The binder covers a surface built from two helices and the loops around them, where greasy side chains lie among several positively charged ones. The target is a cytochrome c5 family protein from Cellvibrio; cytochromes c are heme proteins that carry electrons. The binder is an antibody Fv, with one heavy-chain and one light-chain variable domain.

Everything said here about binding comes from computed structure predictions, not from laboratory measurement. Whether any of these designs really binds is unknown.

Target sequence: MLKLSSAALLALVFASGVTVADDAAIDAKYQKSCKLCHDGGLMGAPKTGDVAAWAPRLEKGNEVLLKHIKEGFNAMPPKGTCADCTDEEFLKLVEKMSK

Starting design: VH: QVQLQQSGAELAKPGASVNLSCKASGYTFEDSMIHWVKQRPGQGLEWIGYIMPQNGYASYNQQFKDKATLTADKSSSTAYMQLSRLTYEDSSVYYCARDGIDEESNDAHLAVWGTGTTVTVSS VL: DVLMTQIPLSLPVSLGDQASISCRSSQNLVTEDGITVLEWYLQKPGQSPKLLIYKVSNRYSGVPDRFSGSGSGTDFTLKISRVEAEDLGVYYCFQPLYIPLTFGSGTKLEIK

Numbering runs sequentially along each chain as shown, so it differs from standard antibody schemes. On the target, L36, L42 and M43 offer greasy contacts, while K32, K47, R57 and K60 carry positive charge. Mutations are tried in sets, each set built on the running best, so an outcome belongs to the set unless something isolates one member.

What happens when heavy-chain Q to V at position 54 (CDR-H2) and I to V at position 101 (CDR-H3) are combined with light-chain E to V at position 32 (CDR-L1)?

Result: Predicted affinity increases, and all three mutations enter the running best. Light-chain E32 starts with salt bridges to target R57 and K60. V32 gives these up but still rests against R57 and F73, and adds P56. Heavy-chain V54 has only slight contact with Q31, K32 and L36, while V101 keeps G40 and loses D39. Perhaps greasy contact makes up for the missing charge pairs, though the set does not show which mutation matters.

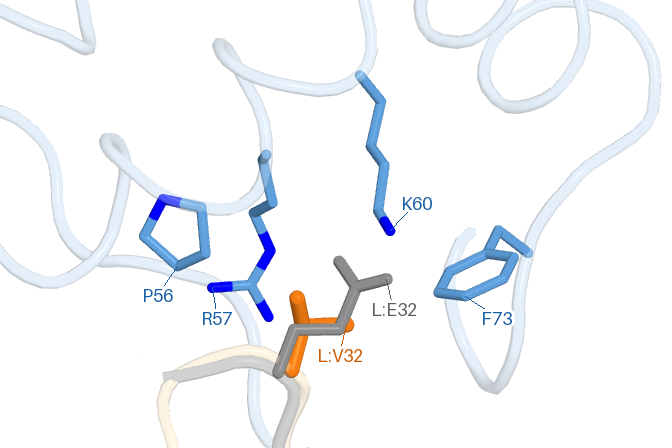
Light-chain E to V at position 32, with the old side chain in gray, the new one in orange and target residues P56, R57, K60 and F73 in blue. The close-ups each come from a single predicted structure, whose polar contacts are dashed; only those that persist from model to model count as bonds in the text.

What do three heavy-chain mutations do together: N to D at position 55 and Y to L at position 57, both in CDR-H2, and D to S at position 99 in CDR-H3?

Result: This set is predicted to be highly damaging, and the running best stays as it is. Before the change, the N55 side chain hydrogen-bonds to the backbone of target K32 and to T81, Y57 lies against P77 and T81, and D99 touches L42. The model cannot place the three replacements with confidence, so contacts do not explain the size of the drop.

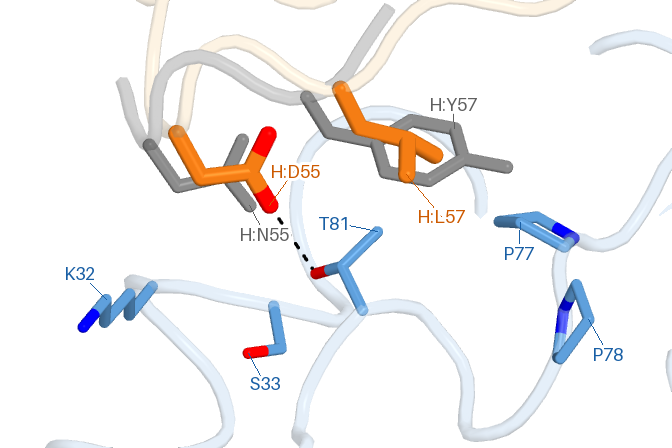
Heavy-chain N to D at position 55 and Y to L at position 57, near target residues K32, S33, P77, P78 and T81.

How does the heavy chain respond to M to G at position 52, N to L at position 55 and Y to H at position 57 in CDR-H2, along with D to Y at position 107 in CDR-H3?

Result: The set is expected to hurt binding badly, so none of it is kept. The original M52 covers target L36, N55 and Y57 hold K32, P77 and T81, and D107 forms a salt bridge with K47. Again the new side chains have no reliable placement. Lost size at position 52 and lost charge at position 107 may contribute, but the four mutations cannot be separated.

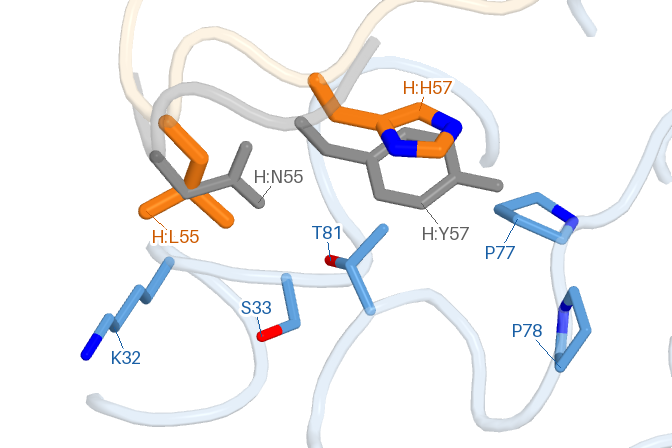
Heavy-chain N to L at position 55 and Y to H at position 57, near target residues K32, S33, P77, P78 and T81.

What if the heavy chain takes S to A at position 32 in CDR-H1 and D to E at position 99 in CDR-H3?

Result: The pair is predicted to bind better and joins the running best. Position 32 has only marginal contact with target L36 before and after. E99 keeps the contact with L42 that D99 makes, while nearby H109 now touches L42 and its side chain hydrogen-bonds to the backbone of M43. Against that, contacts from V101, N106 and D107 to G40 and K47 disappear. The longer acid may let CDR-H3 settle differently, but the mixed contacts do not settle the matter.

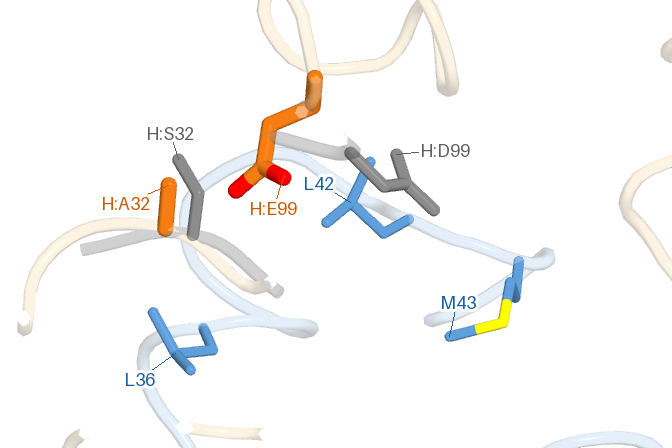
Heavy-chain D to E at position 99 and S to A at position 32, near target residues L36, L42 and M43.

What follows from heavy-chain M to L at position 33 (CDR-H1) with light-chain N to K at position 58 (CDR-L2) and Y to H at position 98 (CDR-L3)?

Result: Predicted affinity decreases, and the running best is unchanged. Heavy-chain L33 keeps target L36 but trades M43 for L42. Light-chain H98 hydrogen-bonds to N74, where Y98 rests against it, and position 58 has no steady contact either way. The D107 salt bridge with K47 returns, while the H109 contacts with L42 and M43 vanish. These gains and losses do not clearly explain the result.

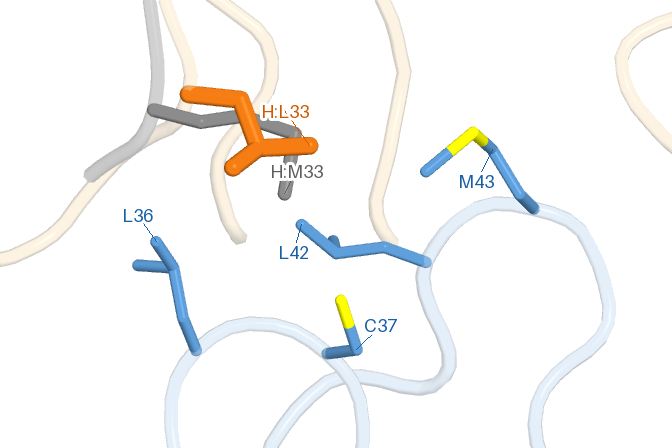
Heavy-chain M to L at position 33, near target residues L36, C37, L42 and M43.

What does this round's set do: heavy-chain M to L at position 33 and A to S at position 108 (CDR-H3), with light-chain V to E at position 32 and P to L at position 96 (CDR-L3)?

Result: The combination is predicted to improve binding, and all four mutations become part of the running best. Light-chain E32 regains salt bridges with target R57 and K60 and still touches P56 and F73. The heavy-chain S108 side chain hydrogen-bonds to the backbone of G40 and G41, where A108 has no steady contact. L33 rests on L36 and L42, and light-chain L96 makes only light contact with M43 and A75. Restored charge pairing and the new polar contact are plausible contributors, but neither is isolated.

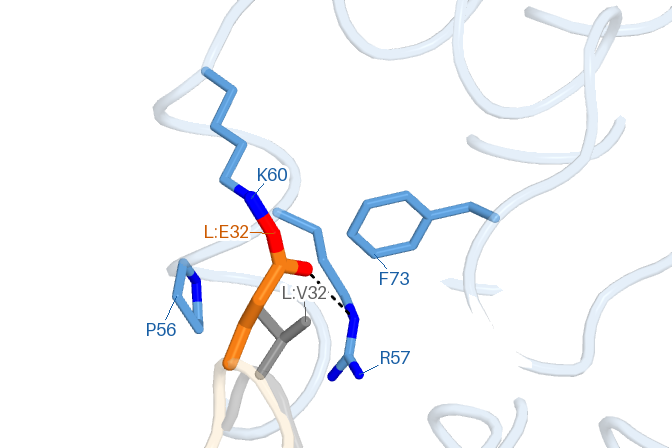
Light-chain V to E at position 32, near target residues P56, R57, K60 and F73.

How does the heavy chain fare with D to Q at position 31 (CDR-H1), Y to P at position 50 (CDR-H2) and E to H at position 99 (CDR-H3)?

Result: The set is predicted to impair binding and is not carried forward. Y50 lies against target M43, whereas P50 has no steady contact. H99 touches L42 and M43 but lacks the hydrogen bond that the E99 side chain makes to the M43 backbone. Position 31 stays at the edge of L36. Losing the aromatic ring at position 50 is one likely cost.

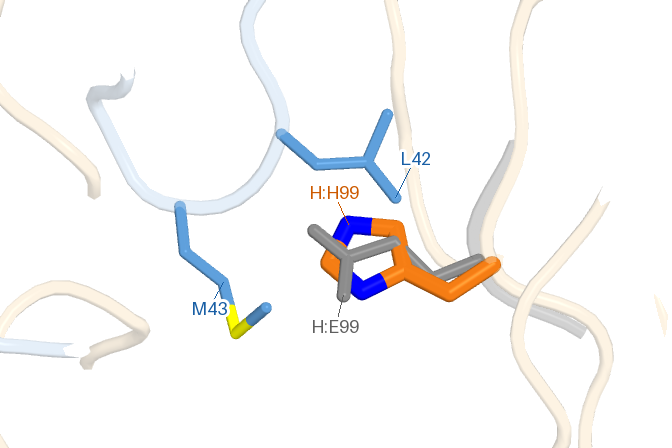
Heavy-chain E to H at position 99, near target residues L42 and M43.

What is the effect of heavy-chain Y to N at position 57 together with light-chain L to I at position 101 (CDR-L3)?

Result: Binding is predicted to be worse, so the running best holds. Heavy-chain Y57 covers both target P77 and T81; N57 reaches only T81. Light-chain I101 has a weaker hold on M43 than L101 does. The smaller, more polar N probably offers P77 too little surface, although the second mutation may share the blame.

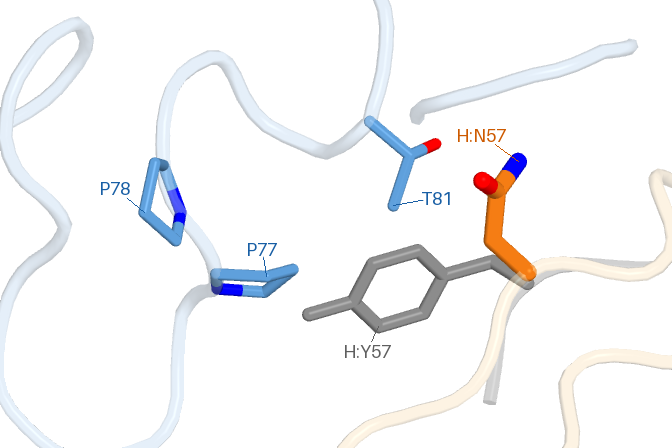
Heavy-chain Y to N at position 57, near target residues P77, P78 and T81.

Does anything change with heavy-chain V to I at position 54 and N to G at position 106 (CDR-H3), plus light-chain Y to H at position 98?

Result: The set is predicted to be tolerated, with affinity about level, and the running best is kept. Heavy-chain I54 settles against target K32, which V54 only grazes. Position 106 keeps its hydrogen bond to K47, as expected for a bond made by the binder's backbone rather than its side chain. Light-chain H98 has less contact with N74 than Y98 has.

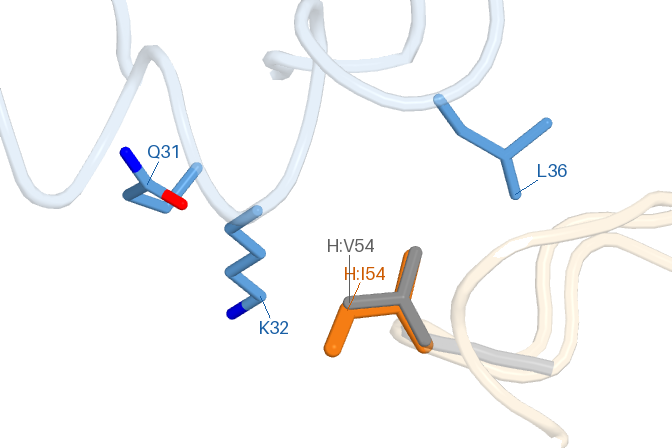
Heavy-chain V to I at position 54, near target residues Q31, K32 and L36.

What comes of heavy-chain L to R at position 33 with light-chain I to W at position 99 (CDR-L3)?

Result: Predicted affinity decreases sharply, and neither mutation is kept. Heavy-chain L33 sits against target L36 and L42, and light-chain I99 against A75. Neither replacement can be placed with confidence. A charged R is likely to suit a greasy patch poorly, but the larger W is changed at the same time and could also be responsible.

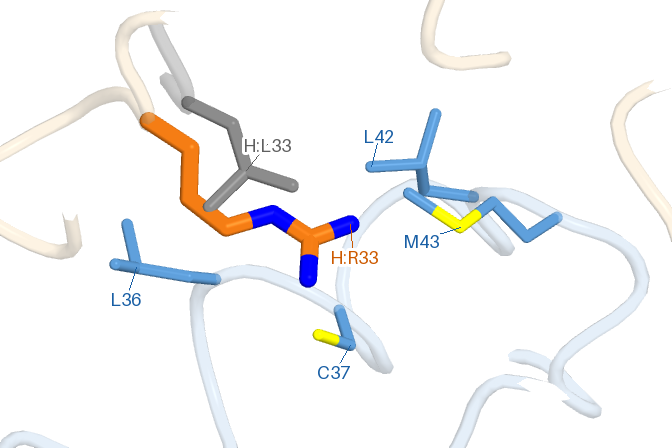
Heavy-chain L to R at position 33, near target residues L36, C37, L42 and M43.

How do three light-chain mutations behave: D to Y at position 33 in CDR-L1, with L to M at position 96 and Y to D at position 98 in CDR-L3?

Result: This set is expected to hurt, and the running best remains. D33 touches target A53 and forms a salt bridge with R57. Y33 instead hydrogen-bonds to the backbone of G44 and A45 and lies against P46 and A53. M96 gains contact with M43, but D98 holds N74 less well and T31 loses G44. Loss of the negative charge facing R57 is a reasonable suspect.

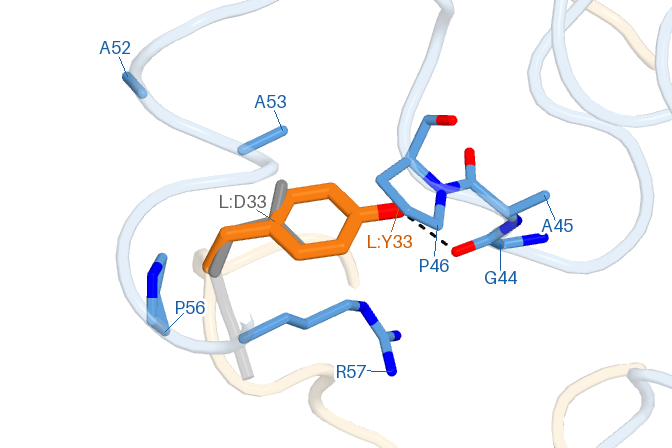
Light-chain D to Y at position 33, near target residues G44, A45, P46, A52, A53, P56 and R57.

What happens with heavy-chain Y to F at position 50 and light-chain D to E at position 33, L to F at position 96 and L to Y at position 101?

Result: The set is predicted to bind far worse and is dropped. Light-chain E33 still touches target A53 but no longer forms the salt bridge with R57, even though its charge is the same as that of D33. The three aromatic replacements all touch M43, and Y101 also reaches A75, so extra contact there does not rescue the design. E32 loses some contact with K60 and F73. The extra length of E33 may suit this spot poorly, but the contacts do not account for so large a drop.

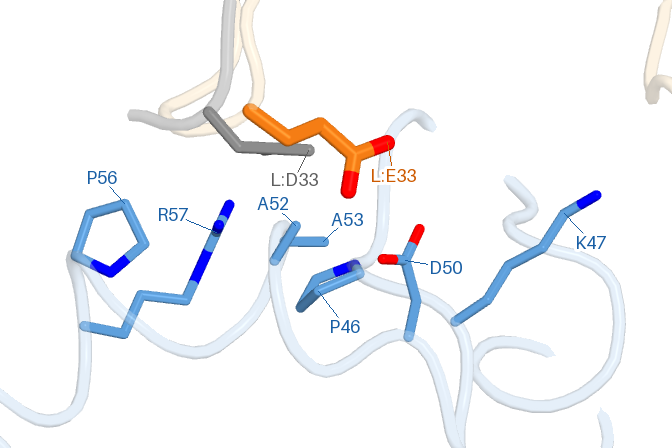
Light-chain D to E at position 33, near target residues P46, K47, D50, A52, A53, P56 and R57.

What do heavy-chain N to S at position 55, Y to D at position 57 and D to N at position 107 do alongside light-chain I to V at position 99?

Result: Predicted affinity decreases, and the running best is retained. Heavy-chain S55 still touches target K32 but loses the hydrogen bonds N55 makes to the K32 backbone and to T81. D57 gains a hydrogen bond to T81 but loses P77. N107 gives up a faint contact with K47, while light-chain V99 keeps A75. The shorter S55 side chain probably reaches less well, though the set hides its share.

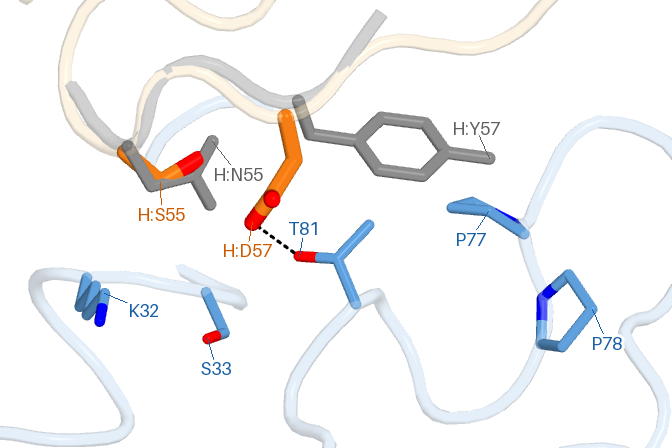
Heavy-chain N to S at position 55 and Y to D at position 57, near target residues K32, S33, P77, P78 and T81.

Is there a difference when heavy-chain N to G at position 106 is paired with light-chain E to D at position 32?

Result: Almost none: the pair is predicted to be tolerated, and the running best stays put. Light-chain D32 keeps the salt bridge with target K60 but loses the one with R57, along with contact to F73. The heavy-chain backbone hydrogen bond from position 106 to K47 persists. Keeping a negative charge at position 32 may be enough to hold the prediction level.

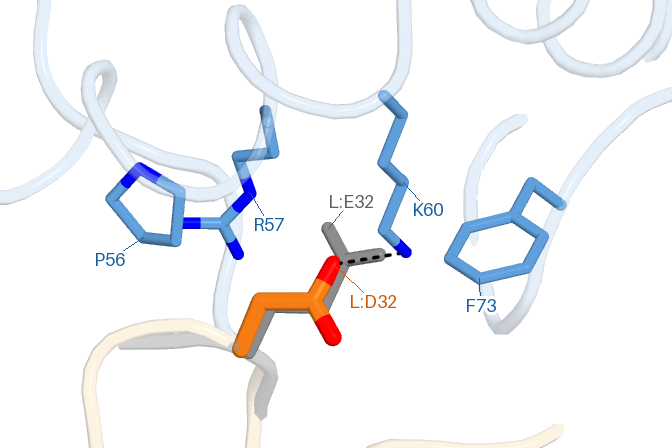
Light-chain E to D at position 32, near target residues P56, R57, K60 and F73.

What is the outcome of heavy-chain L to I at position 33 and N to L at position 55, with light-chain T to S at position 31 (CDR-L1) and L to I at position 97 (CDR-L3)?

Result: The set is predicted to be severely damaging, and the running best is unchanged. Heavy-chain I33 still meets target L36 and L42, and light-chain I97 keeps its contacts with N74 and A75. Heavy-chain L55 touches K32 and T81 but makes none of N55's hydrogen bonds, as expected of a nonpolar side chain. Light-chain S31 loses G44, and E32 loses its salt bridge with R57. Several losses coincide, so no single cause stands out.

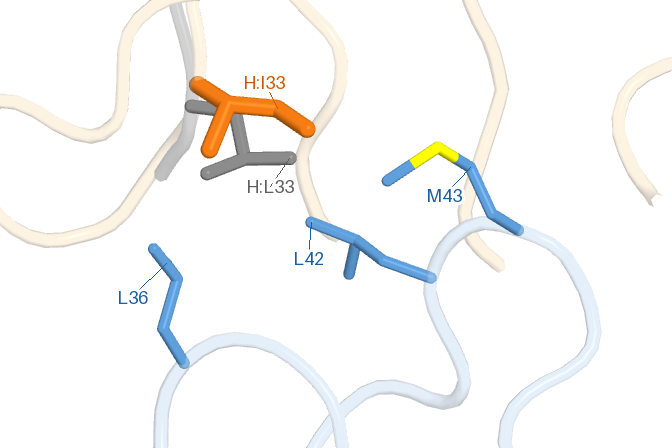
Heavy-chain L to I at position 33, near target residues L36, L42 and M43.

Which design is the overall best?

Result: It is the running best set by the round that brings in heavy-chain L33 and S108 with light-chain E32 and L96. It is predicted to bind far better than the starting design. It differs from the start at heavy-chain A32, L33, V54, E99, V101 and S108 and at light-chain L96; light-chain position 32 is back to its original E.

Final design: VH: QVQLQQSGAELAKPGASVNLSCKASGYTFEDALIHWVKQRPGQGLEWIGYIMPVNGYASYNQQFKDKATLTADKSSSTAYMQLSRLTYEDSSVYYCAREGVDEESNDSHLAVWGTGTTVTVSS VL: DVLMTQIPLSLPVSLGDQASISCRSSQNLVTEDGITVLEWYLQKPGQSPKLLIYKVSNRYSGVPDRFSGSGSGTDFTLKISRVEAEDLGVYYCFQLLYIPLTFGSGTKLEIK

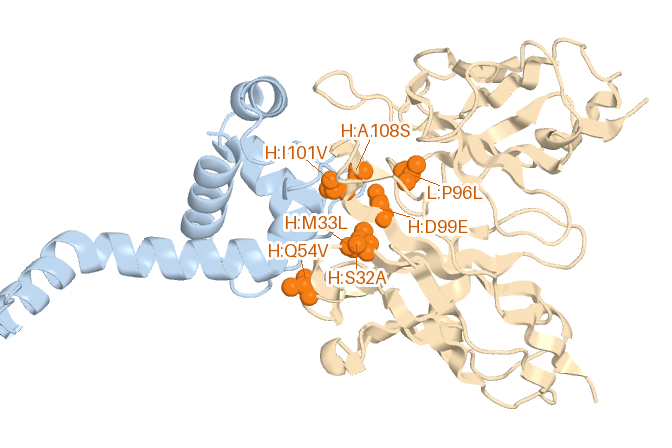
The whole final complex, with the target in pale blue, the binder in pale orange and the side chains that differ from the start as orange spheres.

What does this target want from a binder?

Result: The predictions favor a greasy centre flanked by well-placed polar and acidic groups. At heavy-chain position 33, L suits target L36 and L42, yet the same M to L mutation appears in one set that improves and one that worsens, so its own benefit is uncertain. Sets with R or I there fare far worse. Heavy-chain Y50 is best left as an aromatic Y against M43, since the sets carrying P or F both lose.

Heavy-chain N55 and Y57 look like the firmest positions to keep. N55 offers a polar side chain to K32 and T81, and every set with D, L or S there is predicted to be worse. Y57 offers a broad aromatic surface to P77 and T81, and sets with L, H, N or D also lose. Neither is ever tested alone. In CDR-H3, an acid at position 99 is favored, with E in an improving set and S and H in losing ones. S108 adds a polar contact to the G40 and G41 backbone.

On the light chain, D33 appears to need both its charge and its short length beside R57. Position 32 is more forgiving: E pairs with R57 and K60, D comes out about level, and even V appears in an improving set. Heavy-chain position 106 accepts G in two level sets, which fits a contact made by the backbone.

What to avoid, as far as these predictions go, is positive charge against the greasy patch or near the target's lysines and arginine, loss of the polar side chain at heavy-chain position 55, and loss of the aromatic ring at position 57. More contact alone is no guarantee, as the added aromatics around M43 show.